The target is a DnaJ domain-containing protein from Strongyloididae.

Target sequence: MSKCVNSLYSLLGVSEDASLLDIKKAYHLFLRTNHPDKTGIQGNEDIIQQGMFAWKQLGNEDTKKAYDKFLQEQKLHLLKNNYESTISSCQVLDEDDITLLKNEGEILIPCVRCDYDIRLSLSDYLCIFKEAFFECPACSMITKVIVKNNYSK

Starting minibinder sequence: SPMTREERFAAFLRIVIEEKIRVRGEPVVPEKVLEMYADNTLDMQPGMTLDEMREVAREFAEVR

Folding the sequences together gives this model.
């Protein structure tokens, strides 16, 4: 089995080559099959929000194009991490980080190994589903960034 | 005067519920999920006419 970067396509269960019509059908099916008619409602709303986020990104040609570019970059970072001796770190963006990012257009994440600034732009953030990988430009260390997936309006 | 966003949402949500009932599919989508769907869809397609709203809602309701 091949490893895949977690993607909005994989969330909806479609290939990256899927047409917009196929993506829409998958989104509608996702909403039908992942709603609970059961107790424990909060976890189910989170799953539904994930599907709606995927459709918001993939259901428009411009946002889909931006996401596809971001996804290809993610694949390259993951591939590099897998073939090199990995020293990695993990950083979770909280609400304050996200507010700062939205206000400033970017945030700077200091590399834990060399303290060089890794830039995370607003456009990067808008493409992140749960997690993404960023390479330090000075030392090539891969930093995993986790975004709490609380996508509500 | 044109409908407010709230009035458009209410109209679209009503149409979504009507089409789900008419089509009688499984699984039944909880009302909360229909609200979230309607809100997201209206944000993505803010210029829908009532006829377009019904066609969009029918398409959603007919998914197997």
């Amino acid at each position: 089995m091949s490893k895949c970067v977690n993607s909005l396509y994989s969330l909806l269960g479609v290939s990256e080559d899927a047409s917009l019509l196929d993506i829409k059908k998958a989104y509608h099916l996702f909403l039908r099959t992942n709603h609970p008619d059961k107790t424990g409602i909060q976890g189910n709303e989170d799953i539904i929000q994930q599907g709606m986020f995927a459709w918001k990104q993939l259901g428009n040609e411009d946002t889909k194009k931006a996401y596809d570019k971001f996804l290809q970059e993610q694949k390259l970072h993951l591939l590099k991490n897998n073939y090199e001796s990995t020293i990695s770190s993990c950083q979770v963006l909280d609400e304050d980080d996200i507010t700062l990012l939205k206000n400033e257009g970017e945030i700077l994440i200091p590399c834990v190994r060399c303290d060089y600034d890794i830039r995370l732009s607003l456009s990067d953030y808008l493409c992140i589903f749960k997690e993404a990988f960023f390479e330090c430009p000075a030392c090539s260390m891969i930093t995993k960034v986790i975004v709490k997936n609380n996508y509500s309006k | 005067s044109p409908m407010t966003r709230e009035e458009r949402f209410a109209a679209f949500l009503r149409i979504v519920i009507e089409e789900k009932i008419r089509v009688r599919g499984e699984p039944v989508v909880p009302e909360k999920v229909l609200e979230m769907y309607a809100d997201n869809t209206l944000d993505m397609q803010p210029g829908m006419t009532l006829d377009e709203m019904r066609e969009v809602a029918r398409e959603f309701a007919e998914v197997r």

All structures here are predicted, and each mutation's effect is inferred from how the modelled interface is rated, not from measurement.

Round 1 makes F60I in the binder's third helix, and the variant scores below the starting design. An aromatic ring gives way to a smaller, branched side chain. Neither version is placed reliably on the target, so no contacts can explain the difference, and the starting design remains the current lead.

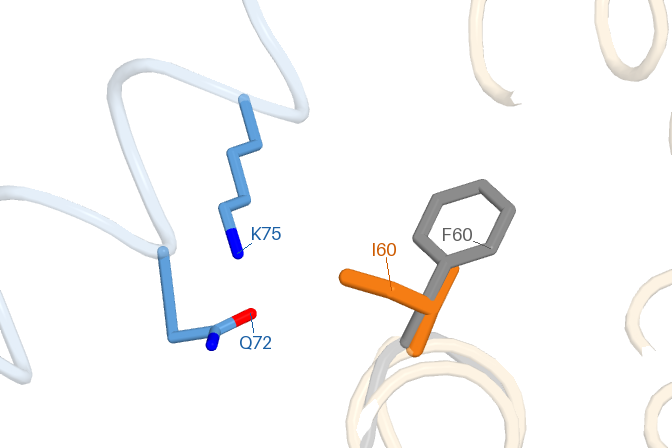
F60I near target Q72 and K75, with the old binder laid onto the new pose, the old side chain in gray, the new one in orange and target residues in blue. In every panel, a dashed line is a polar contact in that particular model; a bond that most other predictions lack is treated as absent in the text.

Round 2, V29N, is predicted to weaken binding. It replaces a small hydrophobic residue in a binder loop with a polar amide. The binding mode is uncertain both before and after, which leaves the cause open, and V29 stays.

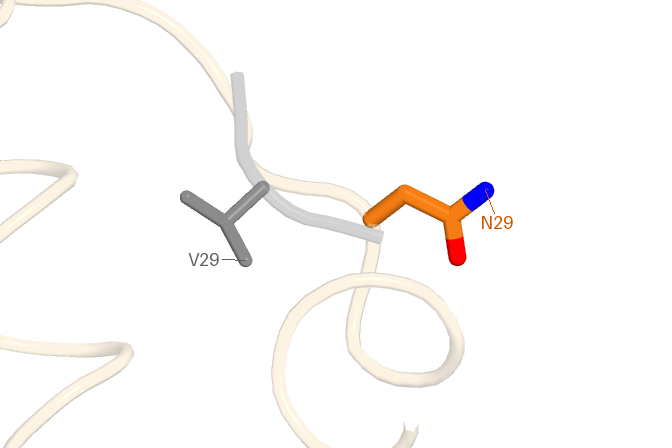
V29N, with the old binder laid onto the new pose and no target residue near enough to draw.

In round 3, K20L in the first helix gives a far better predicted binder. The design now has a defined position on the target, yet L20 itself makes no consistent contact with it. The benefit is probably indirect: leucine may help the binder's helices pack together, or removing a positive charge may ease the approach to a target surface rich in lysine and arginine. The K20L variant becomes the current lead.

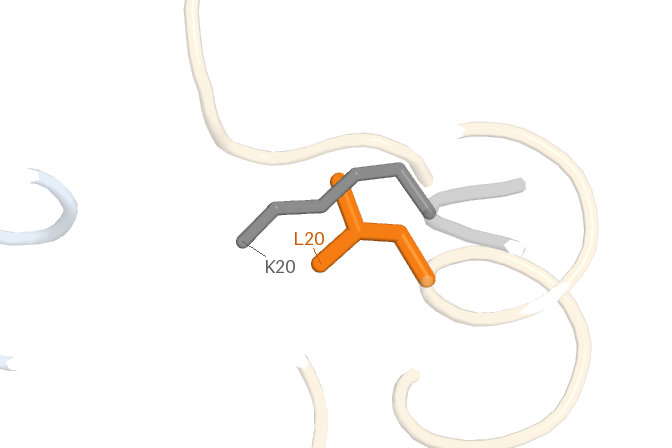
K20L, with no target residue close enough to show.

Round 4 tries V33I in the second helix, and the modelled interface deteriorates. Both valine and isoleucine rest against target I48, so the extra carbon brings no new partner. The space may simply fit valine better, although the contacts alone do not show this. The mutation is dropped.

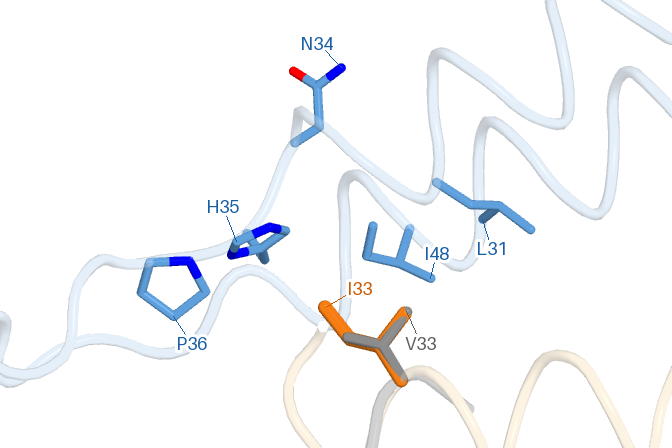
V33I among target L31, N34, H35, P36 and I48.

Round 5, R24D+K32R, is predicted to strengthen binding. In the first helix, binder R24 sat close to target R32, putting two positive charges together, and aspartate turns that pairing into a salt bridge. In the second helix, the binder's new R32 keeps the salt bridge that its lysine made with target E45. Elsewhere, binder Y37 gains a hydrogen bond and packing with target H28, while binder V63 loses its packing and backbone hydrogen bond with target R32. Relief of the repulsion is a plausible reason for the gain, but neither mutation is tested alone. Both join the current lead.

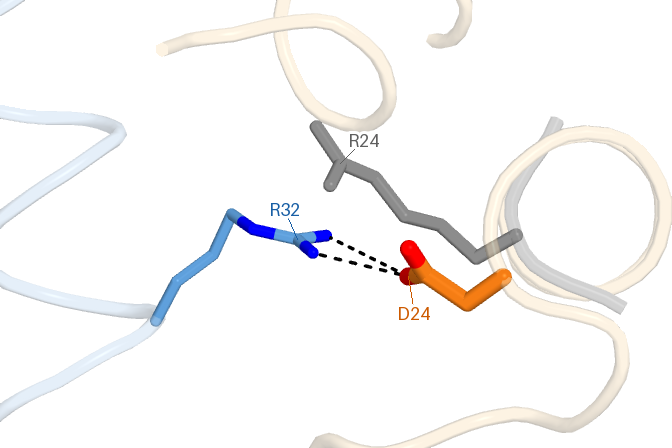
R24D beside target R32.

Round 6 makes R8K in the first helix and leaves predicted binding about the same. The positive charge is preserved, and neither side chain has a lasting contact with the target. Binder M44 picks up a contact with target G59, to no evident benefit. The current lead keeps R8.

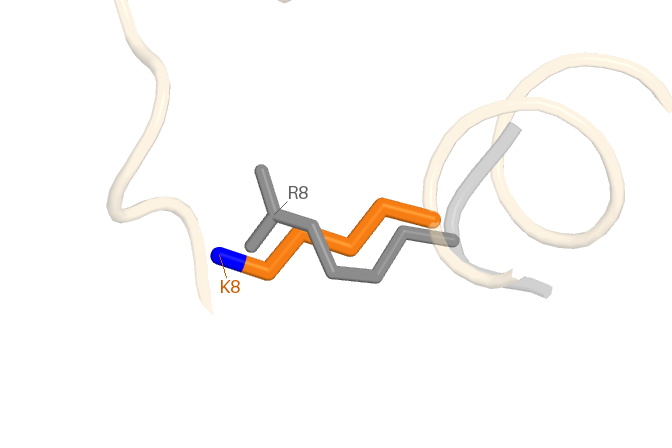
R8K, with no target residue within drawing range.

With D24E+Y37F in round 7, the modelled interface deteriorates sharply. In the current lead, binder D24 pairs with target R32, while binder Y37 lies against target Y27, H28 and L31 and hydrogen-bonds to that histidine. The variant no longer docks in any dependable way. Both changes look conservative, but glutamate moves the charge outward by one carbon and phenylalanine removes the ring's hydroxyl. Either change, or the combination, could be responsible, and neither is kept.

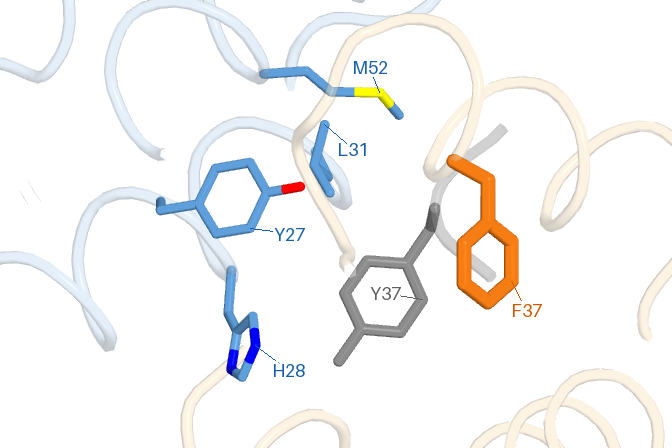
Y37F with target Y27, H28, L31 and M52, the variant laid onto the earlier design's pose.

Round 8, F60L, scores about level with the current lead. Binder F60 lies across target H28, L31 and R32. Leucine still reaches H28 and R32 but not L31, and binder N40 loses its hydrogen bond to target Y27. A smaller hydrophobic side chain seems able to do most of the ring's work here. It offers no advantage, so F60 stays.

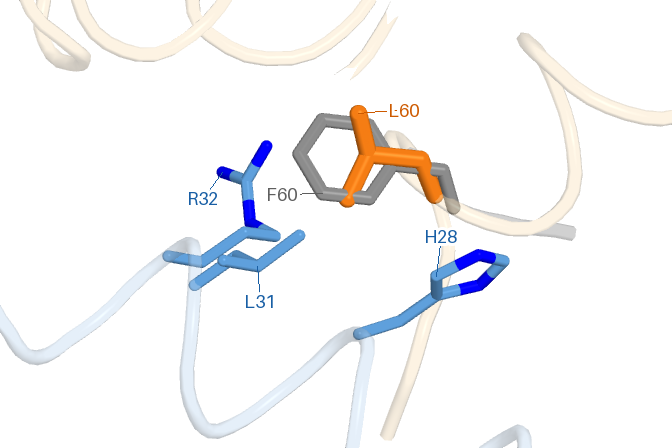
F60L facing target H28, L31 and R32.

Round 9 introduces V56E in the third helix, which is expected to help. Valine only grazed target H28, whereas glutamate forms a salt bridge with target K24. The longer side chain probably gives a little-used position a real partner. The gain comes even though binder Y37 loses its hydrogen bond and packing with target H28, which suggests those contacts are dispensable. V56E is carried into the current lead.

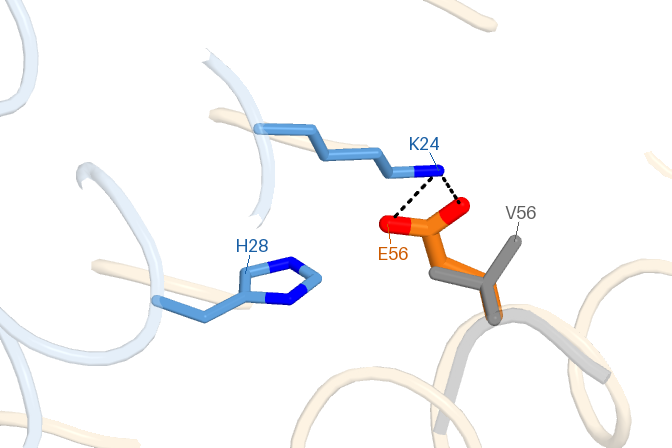
V56E near target K24 and H28.

In round 10, F60V makes little difference to predicted binding. Like leucine, valine holds on to target H28 and R32 and gives up L31. Binder E56 gains a hydrogen bond to target H28, while binder N40 loses its hydrogen bond to target Y27 and its contact with target K56. The ring again appears optional, although isoleucine fared worse at this position in the poorly docked starting design. The current lead is unchanged.

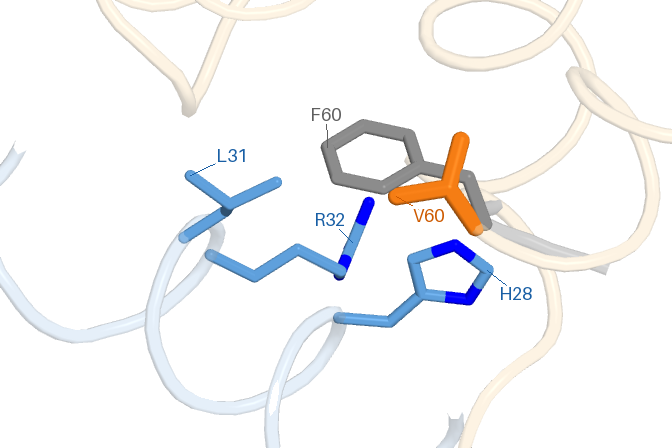
F60V alongside target H28, L31 and R32.

Round 11, E56Y, is expected neither to help nor to hurt. The salt bridge with target K24 is replaced by a tyrosine lying against target K24 and H28. Binder Y37 recovers its hydrogen bond and packing with target H28, and binder V63 now meets target R32. Since glutamate and tyrosine do about equally well, reaching this patch may matter more than carrying a negative charge. E56 is retained.

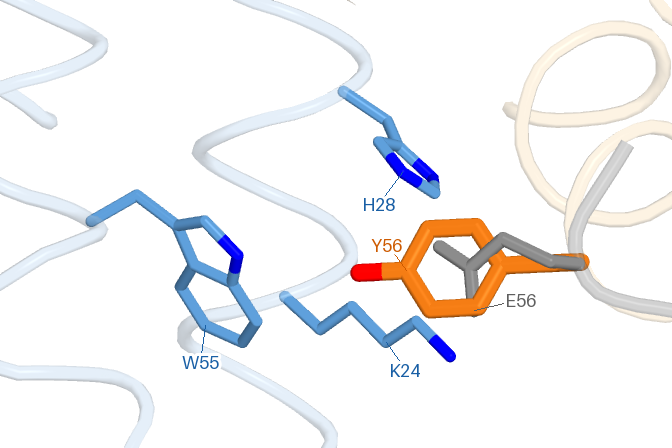
E56Y with target K24, H28 and W55.

Round 12 places V63I in the loop at the binder's C-terminus, and the modelled interface holds steady. Valine already touches target K25, H28 and L29. Isoleucine keeps these partners and adds target R32, which also gains a backbone hydrogen bond with binder F60. More contacts do not make a better predicted binder in this case, and V63 stays.

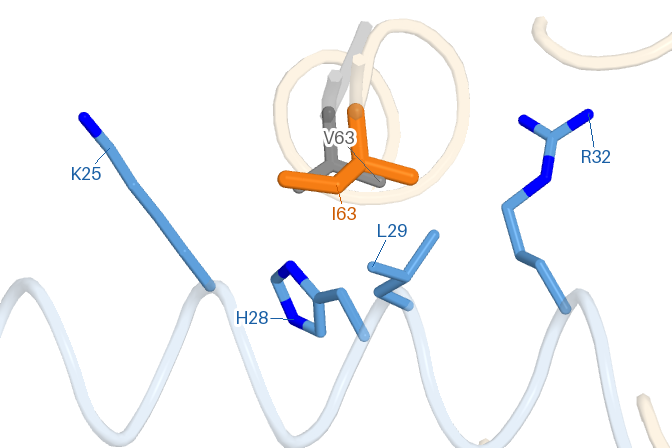
V63I next to target K25, H28, L29 and R32.

Round 13, M44F in the second helix, is predicted to weaken binding greatly. Methionine nestles against target W55 and K56, but with phenylalanine the binder has no reliable placement. An aromatic ring might seem a natural partner for tryptophan, yet this spot may need a slender, flexible chain that can adapt to the surface. The current lead keeps M44.

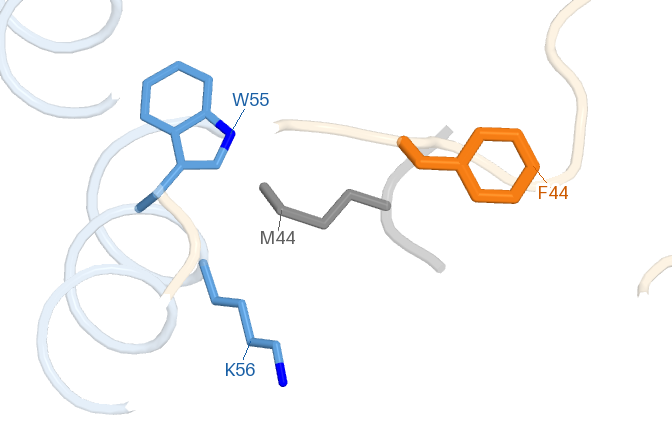
M44F by target W55 and K56, the variant superimposed on the earlier design's pose.

Round 14 combines D24T+P30N and scores on a par with the current lead. Binder T24 only brushes target R32, so that salt bridge is gone. In the binder loop, P30 rested on target H35 and D37, whereas N30 makes a backbone hydrogen bond with H35 and touches target P36. Binder L20 gains a contact with target R32 as binder V29 loses one, and binder V33 reaches target P36. These new contacts may offset the lost salt bridge, or position 24 may mainly need to avoid a positive charge. The paired mutations cannot distinguish these readings, and neither is carried forward.

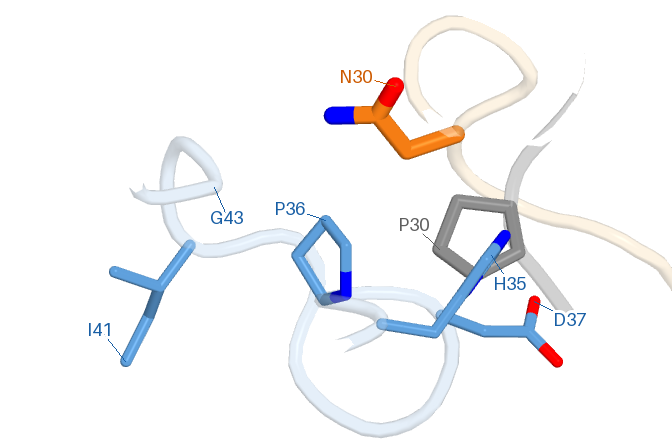
P30N with target H35, P36, D37, I41 and G43.

In round 15, R8K+F12L yields a far poorer predicted binder. Neither of these first-helix positions consistently touches the target in the current lead, yet the variant loses its well-defined binding mode. R8K alone was neutral on an earlier lead, so suspicion falls on F12L or on the combination. Interface contacts offer no explanation, though binder F12 may support the binder's own fold. Both mutations are discarded.

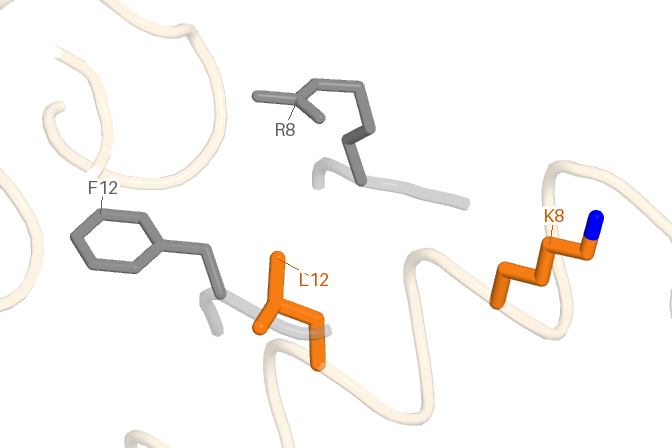
R8K+F12L, the variant laid onto the earlier design's pose, with no target residue near enough to draw.

Round 16 makes E59R in the third helix, which is expected to hurt. Glutamate formed a salt bridge with target K24, and arginine instead sets a positive charge beside that lysine. New contacts appear elsewhere: binder M44 touches target G59, and binder Q45 and E56 hydrogen-bond to target K24 and H28, respectively. They apparently do not make up for exchanging attraction for repulsion, and E59 stays.

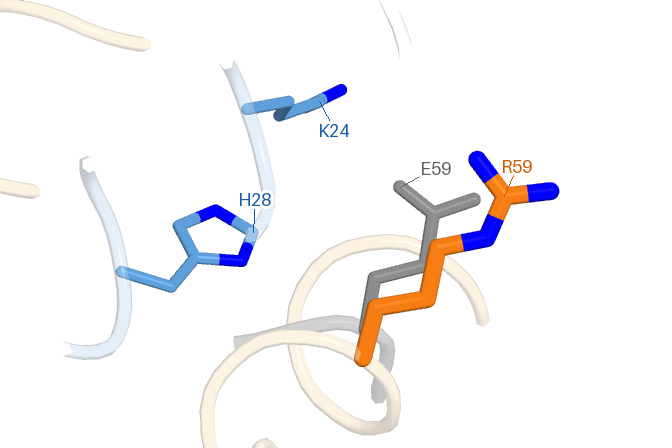
E59R near target K24 and H28.

The best design overall is the lead from round 9, which carries K20L+R24D+K32R+V56E. It scores far above the starting design, and its interface is predicted with confidence.

Final sequence: SPMTREERFAAFLRIVIEELIRVDGEPVVPERVLEMYADNTLDMQPGMTLDEMREEAREFAEVR

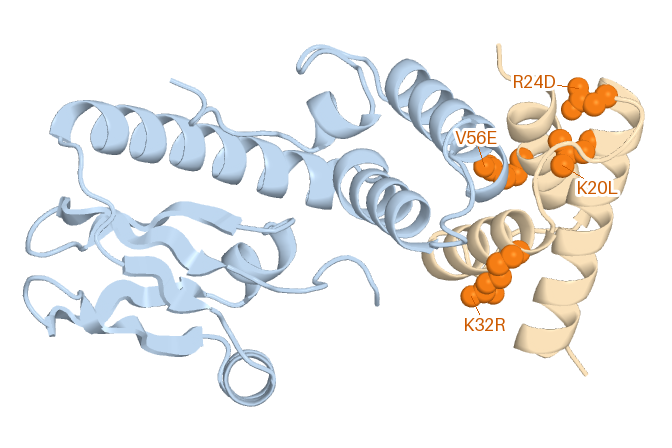
The whole final complex, with the target in pale blue, the binder in pale orange and the side chains that differ from the start as orange spheres.

Against this target, the predictions favor a binder that complements the charges around the site. Binder D24 faces target R32, binder E56 and E59 share target K24, and binder R32 pairs with target E45. Positive side chains are best avoided at binder positions 59 and, probably, 24. Not every salt bridge appears essential: tyrosine serves about as well at position 56, and threonine is tolerated at 24 when accompanied by P30N.

Much of the modelled packing comes from the binder's second helix. V33 meets target H35 and I48, M36 covers target E45, I48, Q49 and M52, and Y37 lies on target Y27 and L31. Binder N40 adds a hydrogen bond to target Y27, and binder M44 sits against target W55 and K56. The predictions prefer the smaller valine to isoleucine at 33, strongly prefer flexible methionine to phenylalanine at 44, and disfavor D24E+Y37F as a pair. Around target H28 they are more permissive, accepting phenylalanine, leucine or valine at binder position 60 and valine or isoleucine at 63. Away from the interface, they strongly favor leucine over lysine at binder position 20 and suggest leaving binder F12 in place.